The starting design is a 63-residue helical minibinder with no settled position on its target, the nucleoside diphosphate kinase regulator from Erythrobacteraceae. All structures and binding effects here are computed predictions, so experiments might show something different.

Target sequence: MSNADQSRPAIHLLDSEADRIADLAYMSKAKAPQAAARLIEEIDRAQIHTSDSLPDDVVTMLSEVDFIDENSGTSRSVTLVWPSEANIDEGRLSILSLVGSGLIGMQQGSSIEWPDRSDTPHILRIEKVSQPARPATEGDNSL

Starting binder sequence: SNFMDYTLEEAVEMAKYYIEKLENGEKVDKKEAKIAKKIVREKAMYSGDEDLEKLYQKLKKLA

Here is the predicted structure of the unmutated complex.
């Protein structure tokens, strides 16, 4: 891989999620070494946001992500989840999967590449990010 | 070949089936093995399943 990986924009993480993602990555180095390595590298250089400062189109935990698989041209949809909630057969993609580790903190319109298979790199383009219903203080919007 | 047409368990069984045949020296249709390898590869990439990833690496060497 060229210098493109080192020149990638920093990912965007919610302050409420960043520590948990970091802890998960460090605890998973043996079981999911490639995903853990990617997460550790990206967390180290991430931009940390409050929920108010995070752009609405950034992939967070529980975001639904519509993307195009560039290798096949196929449109796909997944929800990014914590590993204990994973069920790829139902579209729930673990953050510790190779794909999930590349999606977290990426913005809509971004392209992501996994060079783990040198003869056929896997490339995805994010088409749409839909956020989950977030708990908000109900009184804030009633005024 | 669409990996979402198969469950994780089906992909695991698919990988084991082809690995066993190839290790036993049995003849396998090349097109069939290529499709299975692609399905197993993608399911492993998307699932994060450690066991399936190991099976994929083994299948990749055999097929």
């Amino acid at each position: 891989m060229s210098n493109a990986d080192q020149s990638r924009p920093a990912i965007h993480l919610l302050d409420s999620e960043a520590d948990r993602i970091a802890d998960l990555a460090y605890m998973s180095k043996a079981k999911a070494p490639q995903a853990a390595a990617r997460l550790i590298e990206e967390i180290d250089r991430a931009q940390i946001h409050t929920s108010d400062s995070l752009p609405d189109d950034v992939v967070t935990m529980l975001s639904e992500v519509d993307f195009i698989d560039e290798n096949s041209g196929t449109s796909r949809s997944v929800t990014l989840v914590w590993p204990s909630e994973a069920n790829i057969d139902e579209g729930r993609l673990s953050i510790l999967s190779l794909v999930g580790s590349g999606l977290i903190g990426m913005q809509q319109g971004s392209s992501i590449e996994w060079p783990d298979r040198s003869d056929t790199p896997h490339i995805l383009r994010i088409e749409k990010v839909s956020q989950p219903a977030r708990p908000a203080t109900e009184g804030d919007n009633s005024l | 070949s669409n990996f979402m047409d198969y469950t994780l368990e089906e992909a695991v069984e698919m990988a084991k089936y082809y690995i066993e045949k190839l290790e036993n020296g049995e003849k396998v249709d090349k097109k069939e093995a290529k499709i299975a390898k692609k399905i197993v590869r993608e399911k492993a990439m998307y699932s994060g399943d450690e066991d399936l990833e190991k099976l994929y690496q083994k299948l990749k060497k055999l097929a």

Each mutant is compared with the parent sequence, meaning the best design so far. Substitutions are always in the binder, and residues of the target are identified as such.

True or false: F3L in the binder's opening loop, together with E50P in helix 3, makes it a weaker binder.

Prediction: False; modelled binding barely shifts. The mutant trades an aromatic ring for a smaller aliphatic side chain and puts proline in a helix. Neither it nor the starting design docks reliably, so there are no contacts to compare, and neither substitution is kept.

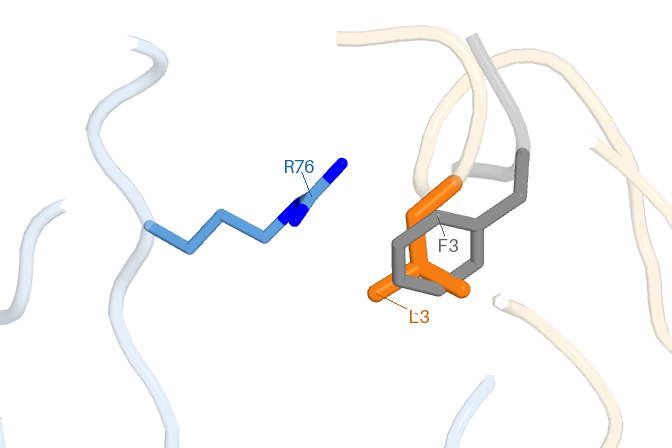
F3L near target R76, with the old side chain in gray, the new one in orange and the target in blue. Dashes in these pictures mark polar contacts in a single prediction; only those that persist from model to model count as bonds in the text.

How would you classify the effect of A33L, in helix 2, on binding: increased, decreased or unchanged?

Prediction: Increased. The binder now takes a defined position on the target, although L33 makes no lasting contact with it. The larger hydrophobic side chain may steady the binder's own helices, but the contacts do not explain the gain. A33L joins the parent sequence.

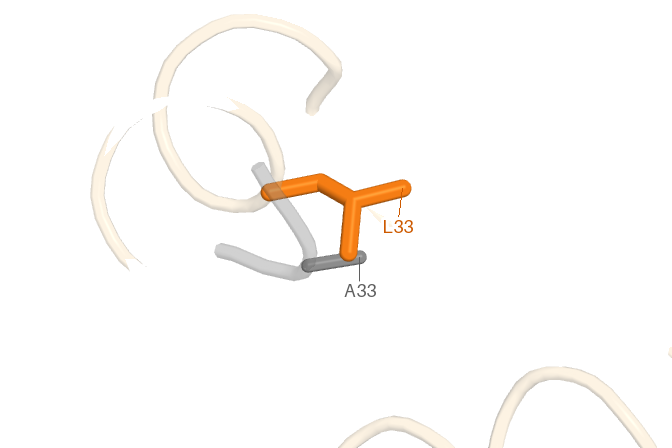
A33L, with no target residue close enough to be drawn.

Suppose K43E is introduced into helix 2. What happens to binding?

Prediction: It probably weakens. In the parent sequence, K43 lies against target I88 and forms a salt bridge with target D89. With glutamate there, the binder's placement becomes uncertain, plausibly because a negative charge now faces the aspartate that lysine attracts. K43 stays.

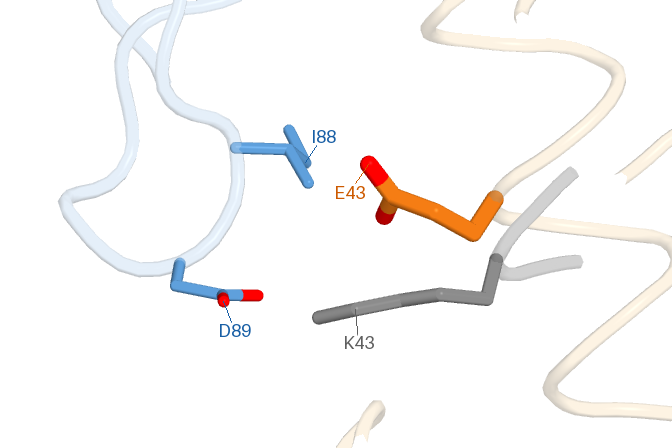
K43E laid onto the earlier design's pose, beside target I88 and D89.

Can you tell whether N2D, in the opening loop, damages the interface?

Prediction: It likely benefits binding, and by a large margin. N2 hydrogen-bonds to target R76, whereas D2 forms a salt bridge with it. Aspartate is nearly the same size as asparagine, so it seems to add charge attraction without needing more room. The parent sequence now carries N2D and A33L.

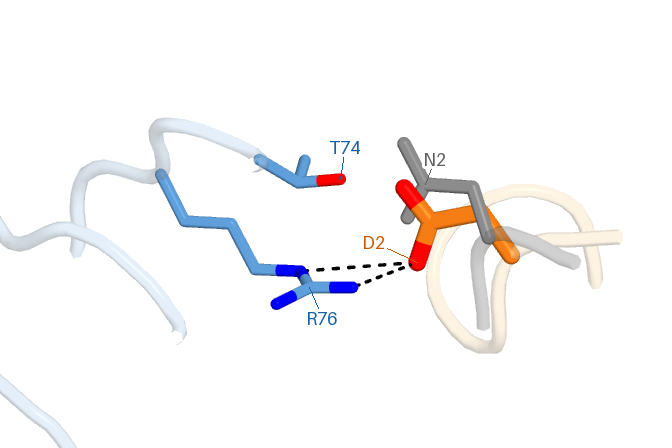
N2D with target T74 and R76.

Is D51K, in helix 3, expected to increase affinity for the target?

Prediction: No; essentially no change is expected. Neither aspartate nor lysine at this position keeps in touch with the target, which is consistent with the charge reversal having little effect here. The parent sequence stays as it is.

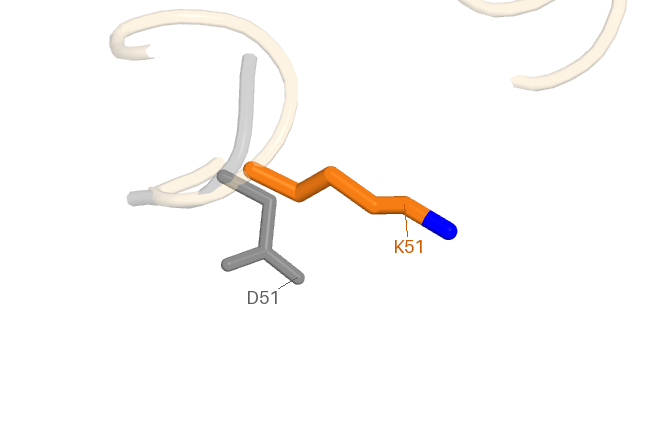
D51K, with no target residue near enough to show.

True or false: L8Y in helix 1, combined with M45L in helix 2, weakens binding.

Prediction: True; computed binding is far weaker. In the parent sequence, L8 has a backbone hydrogen bond to target D89. M45 nestles among target L98, V99, W114 and H122, while its backbone hydrogen-bonds to the backbone of target L98 and V99. The mutant has no dependable placement, and this pair alone cannot show which substitution is responsible. Both are dropped.

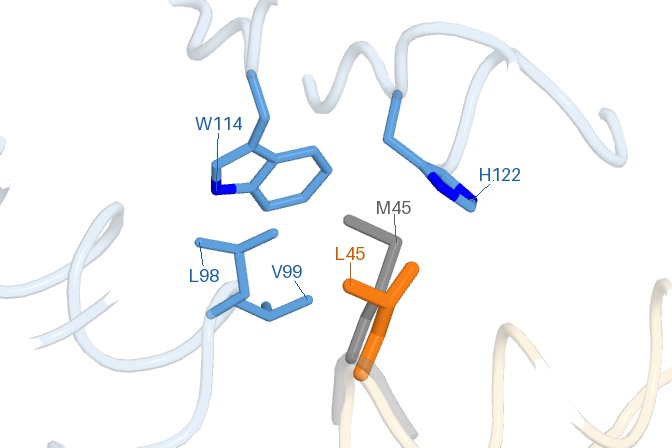
M45L among target L98, V99, W114 and H122.

Is binding increased, decreased or unchanged by A11S in helix 1 plus Q57E in helix 3?

Prediction: Roughly unchanged. One substitution adds a hydroxyl and the other a negative charge, but neither position engages the target consistently before or after. Neither is carried forward.

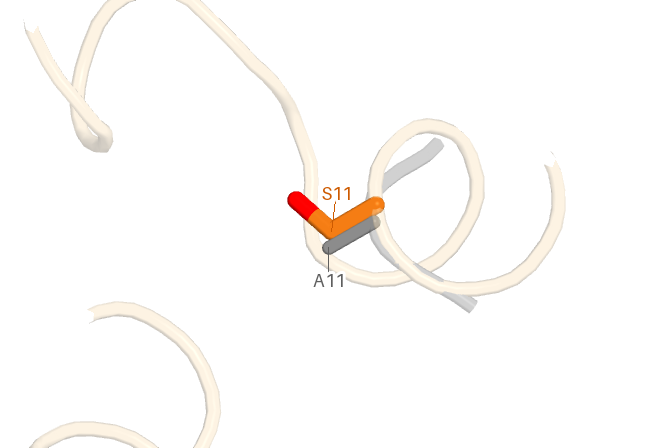
A11S, with no target residue within drawing range.

Suppose helix 2 receives I35E. What becomes of binding?

Prediction: It probably weakens a great deal. I35 has no persistent target contact, yet the mutant no longer settles into a clear position. Replacing a hydrophobic side chain with a charged one might affect the binder itself, but the interface contacts offer no explanation. The mutant is set aside.

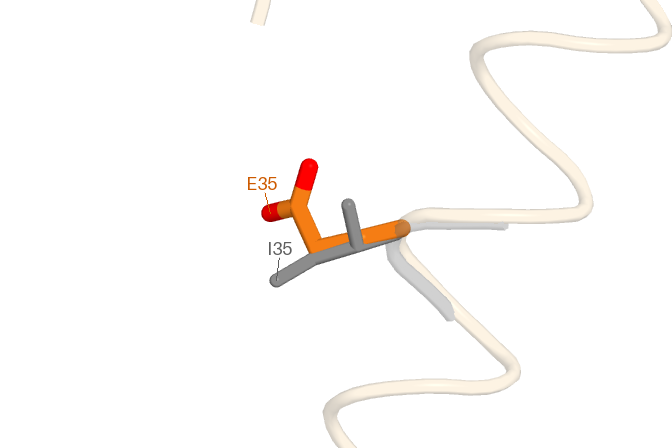
I35E laid onto the earlier design's pose, with no target residue close enough to appear.

Can you say whether E42F and Y46M, both in helix 2, damage the interface?

Prediction: Yes, binding likely suffers badly. E42 sits near target D69, a like charge, so removing it might seem helpful. Y46, however, rests against target F67, I88, L93, V99 and H122, and hydrogen-bonds to that histidine. The mutant cannot be placed with confidence. Losing the tyrosine is a plausible cause, though the bulky F42 may contribute. Neither substitution is kept.

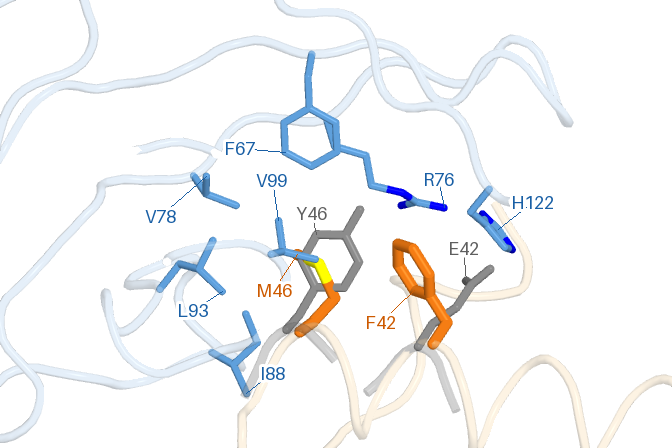
Y46M and E42F with target F67, R76, V78, I88, L93, V99 and H122.

Are A11L in helix 1 and Y46F in helix 2 together expected to raise affinity?

Prediction: No; a large decrease is expected. Position 11 still has no regular partner on the target. F46 keeps the hydrophobic contacts with target F67, I88, L93 and V99 and reaches target L124, but it loses both the packing and the hydrogen bond with target H122. Suspicion falls on Y46F, although the pair does not isolate it. The parent sequence stands.

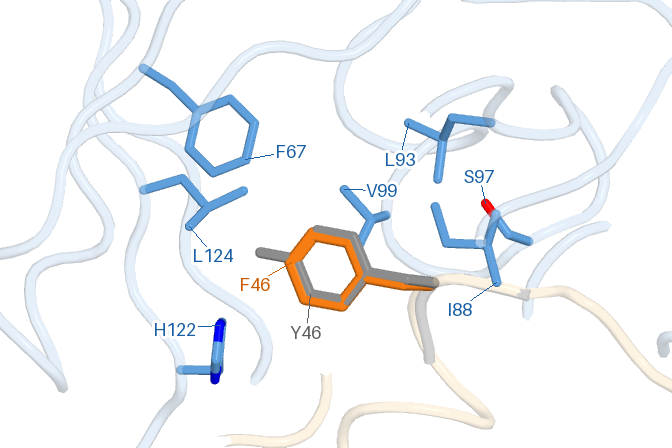
Y46F with target F67, I88, L93, S97, V99, H122 and L124.

True or false: Y46F alone makes the design a weaker binder.

Prediction: True; modelled binding becomes much weaker. The ring again lies against target F67, I88, L93 and V99, and again contact with target H122 disappears. Phenylalanine differs from tyrosine only in lacking the hydroxyl, so that group and its hydrogen bond appear to matter greatly, even in these mostly hydrophobic surroundings. Y46 is retained.

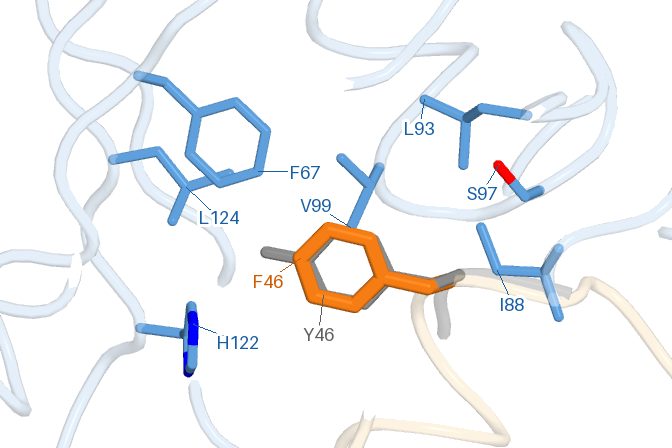
Y46F surrounded by target F67, I88, L93, S97, V99, H122 and L124.

How should the effect of K43L, in helix 2, be classified: binding increased, decreased or unchanged?

Prediction: Decreased, and sharply. Leucine could in principle cover target I88 as the lysine's carbon chain does, but it cannot form the salt bridge with target D89, and the mutant lacks a reliable docking position. Since glutamate also fares poorly here, the positive charge is probably what counts. K43 remains.

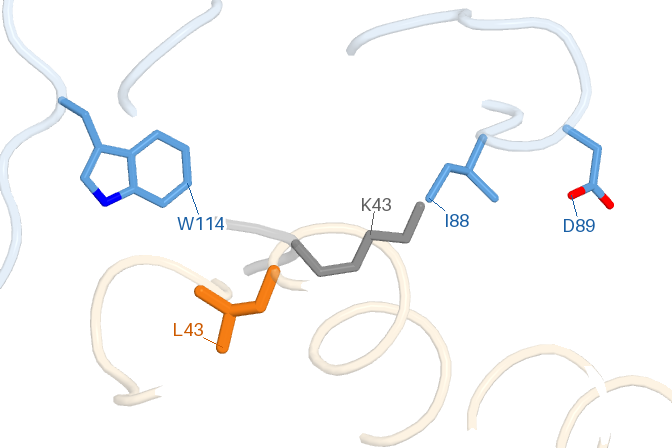
K43L beside target I88, D89 and W114.

Suppose M45L is introduced into helix 2 by itself. What happens to binding?

Prediction: It probably weakens severely. The parent sequence fits M45 against target L98, V99, W114 and H122, while the mutant finds no convincing arrangement. Leucine is also hydrophobic, but it is shorter and branched, so this site may need methionine's reach and flexibility. M45L is enough to produce a loss like that seen with L8Y present, and it is discarded.

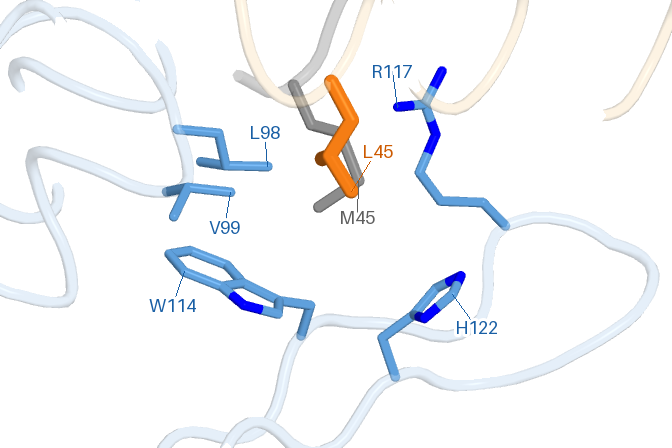
M45L with target L98, V99, W114, R117 and H122.

Can you tell whether S47G in helix 2, with K60A in helix 3, harms the interface?

Prediction: Yes, binding likely suffers heavily. S47 leans on target I88, which glycine only grazes. K60 forms a salt bridge with target D116 and a hydrogen bond to target S118, whereas alanine merely brushes that serine. The binder's unchanged Y46 also loses its packing and hydrogen bond with target H122, suggesting that the disturbance spreads. The loss cannot be assigned to either substitution, and both are dropped.

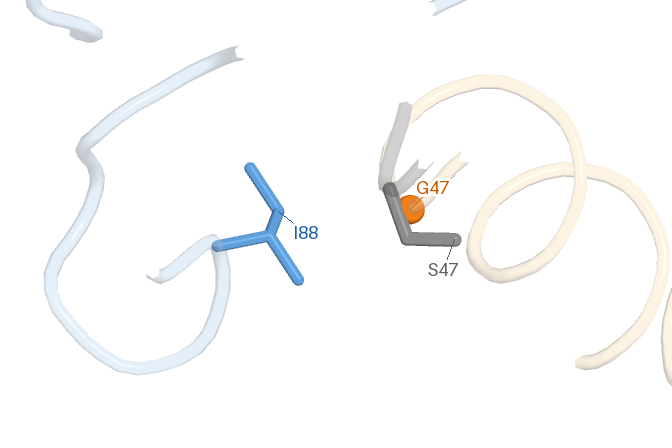
S47G next to target I88.

Is L8E in helix 1, paired with E42W in helix 2, expected to increase affinity?

Prediction: No; a steep decrease is expected. The mutant's position on the target is unresolved. L8E puts an acid at a position whose backbone bonds to the acidic target D89, and E42W replaces the like charge near target D69 with a very large ring. Repulsion, crowding or both could be at work. The parent sequence is unchanged.

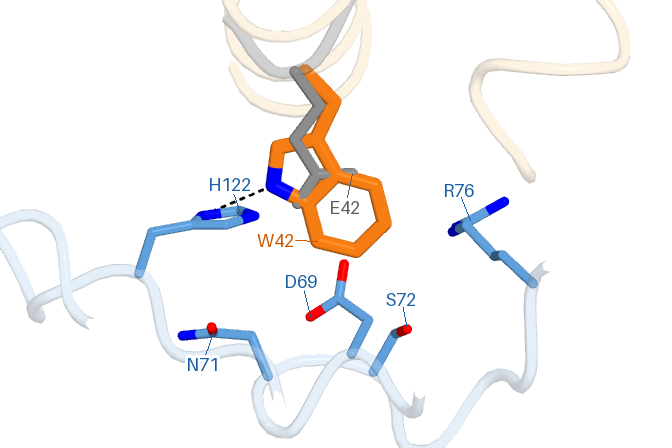
E42W with target D69, N71, S72, R76 and H122.

True or false: I35E in helix 2 and D51K in helix 3, made together, weaken binding.

Prediction: False; computed binding becomes far stronger. Neither position holds a lasting contact with the target, before or after. On this same parent sequence, I35E alone is predicted to be very harmful and D51K alone about neutral, so the effects do not simply add. Charge balance within the binder may play a part, but the contacts leave the result unexplained. Both substitutions join N2D and A33L in the parent sequence.

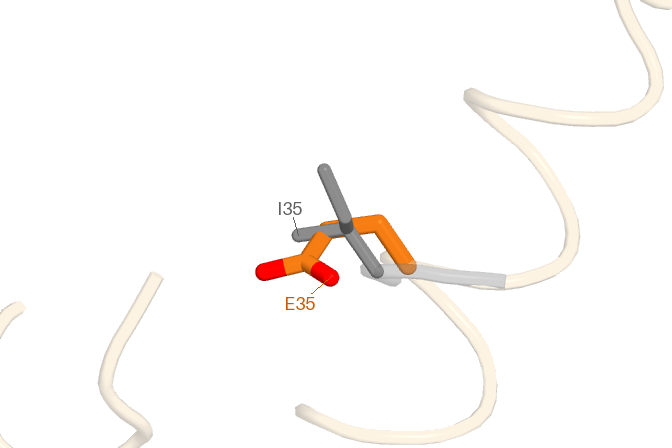
I35E, with no target residue near enough to be drawn.

Does M45N, in helix 2, leave binding increased, decreased or unchanged?

Prediction: Decreased. N45 keeps the backbone hydrogen bonds with target L98 and V99 and adds a hydrogen bond to target R117, but gives up methionine's hydrophobic packing. Elsewhere, binder M4 gains contact with target I88, binder E53 forms a salt bridge with target R117, and binder K60 bonds to that arginine's backbone. Meanwhile, binder R41 loses its hydrogen bond to the backbone of target T120, and binder Y46 loses its hold on target H122. The new, mostly polar contacts apparently do not repay these losses, so M45 stays.

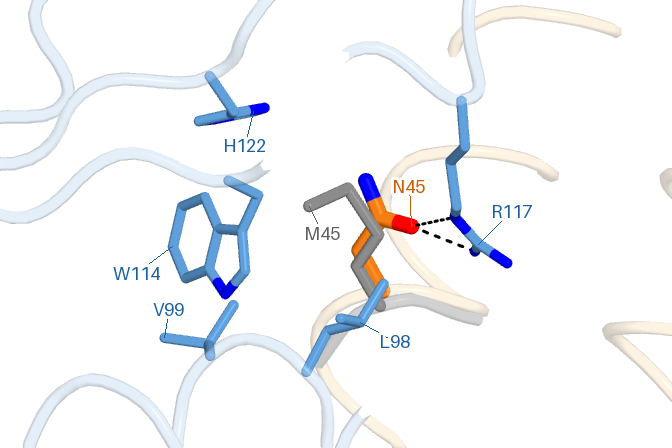
M45N among target L98, V99, W114, R117 and H122.

Suppose Y46A is made in helix 2. How does binding respond?

Prediction: It probably weakens drastically. Alanine removes both the ring that meets target F67, I88, L93 and V99 and the hydroxyl that can bond to target H122. No trustworthy placement remains, in keeping with a site that seems to need the whole tyrosine. The substitution is not kept.

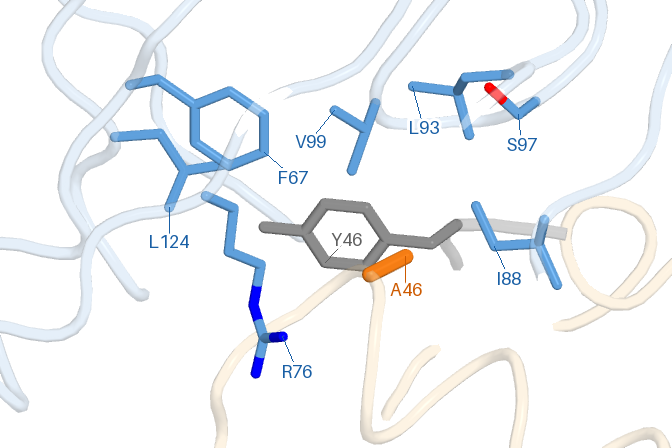
Y46A with target F67, R76, I88, L93, S97, V99 and L124.

The best design overall carries N2D, A33L, I35E and D51K. It has a confidently modelled interface and is predicted to bind far better than the starting design.

Final binder sequence: SDFMDYTLEEAVEMAKYYIEKLENGEKVDKKELKEAKKIVREKAMYSGDEKLEKLYQKLKKLA

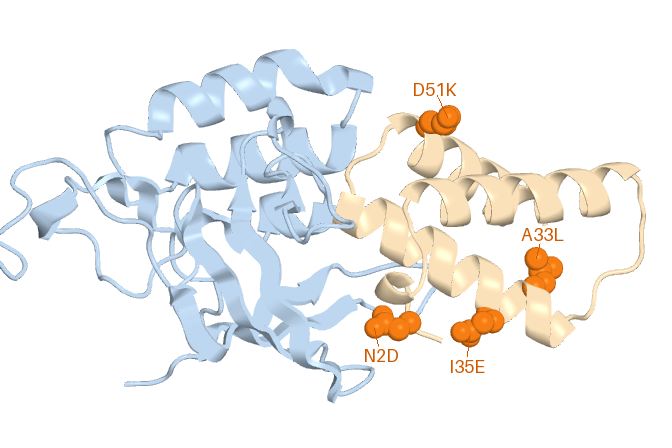
The whole final complex, with the target in pale blue, the binder in pale orange and the side chains that differ from the start as orange spheres.

Against this target, the predictions favor an interface centred on binder helix 2. Position 45 prefers methionine, whose long, unbranched side chain fits against target L98, V99, W114 and H122 while its backbone bonds to the target's. Position 46 prefers tyrosine, with a ring for target F67, I88, L93 and V99 and a hydroxyl for target H122.

Around this core, the predictions favor complementary charges: aspartate at binder position 2 for target R76, and lysine at 43 for target D89. In the final model, binder R41 also pairs with target D116, and binder F3, L8, S47, E50 and K60 meet target R76, D89, I88, K31 and S118 respectively, though no mutant isolates their contributions. Away from the interface, L33 and the combination of E35 with K51 are favored for reasons the contacts do not reveal.

The predictions argue against removing the positive charge at 43, putting a shorter, branched side chain at 45, losing the hydroxyl or ring at 46, and introducing E35 without K51. Large aromatics at 42, replacements for L8, and trimming S47 and K60 also call for caution, although the evidence against them comes only from paired substitutions.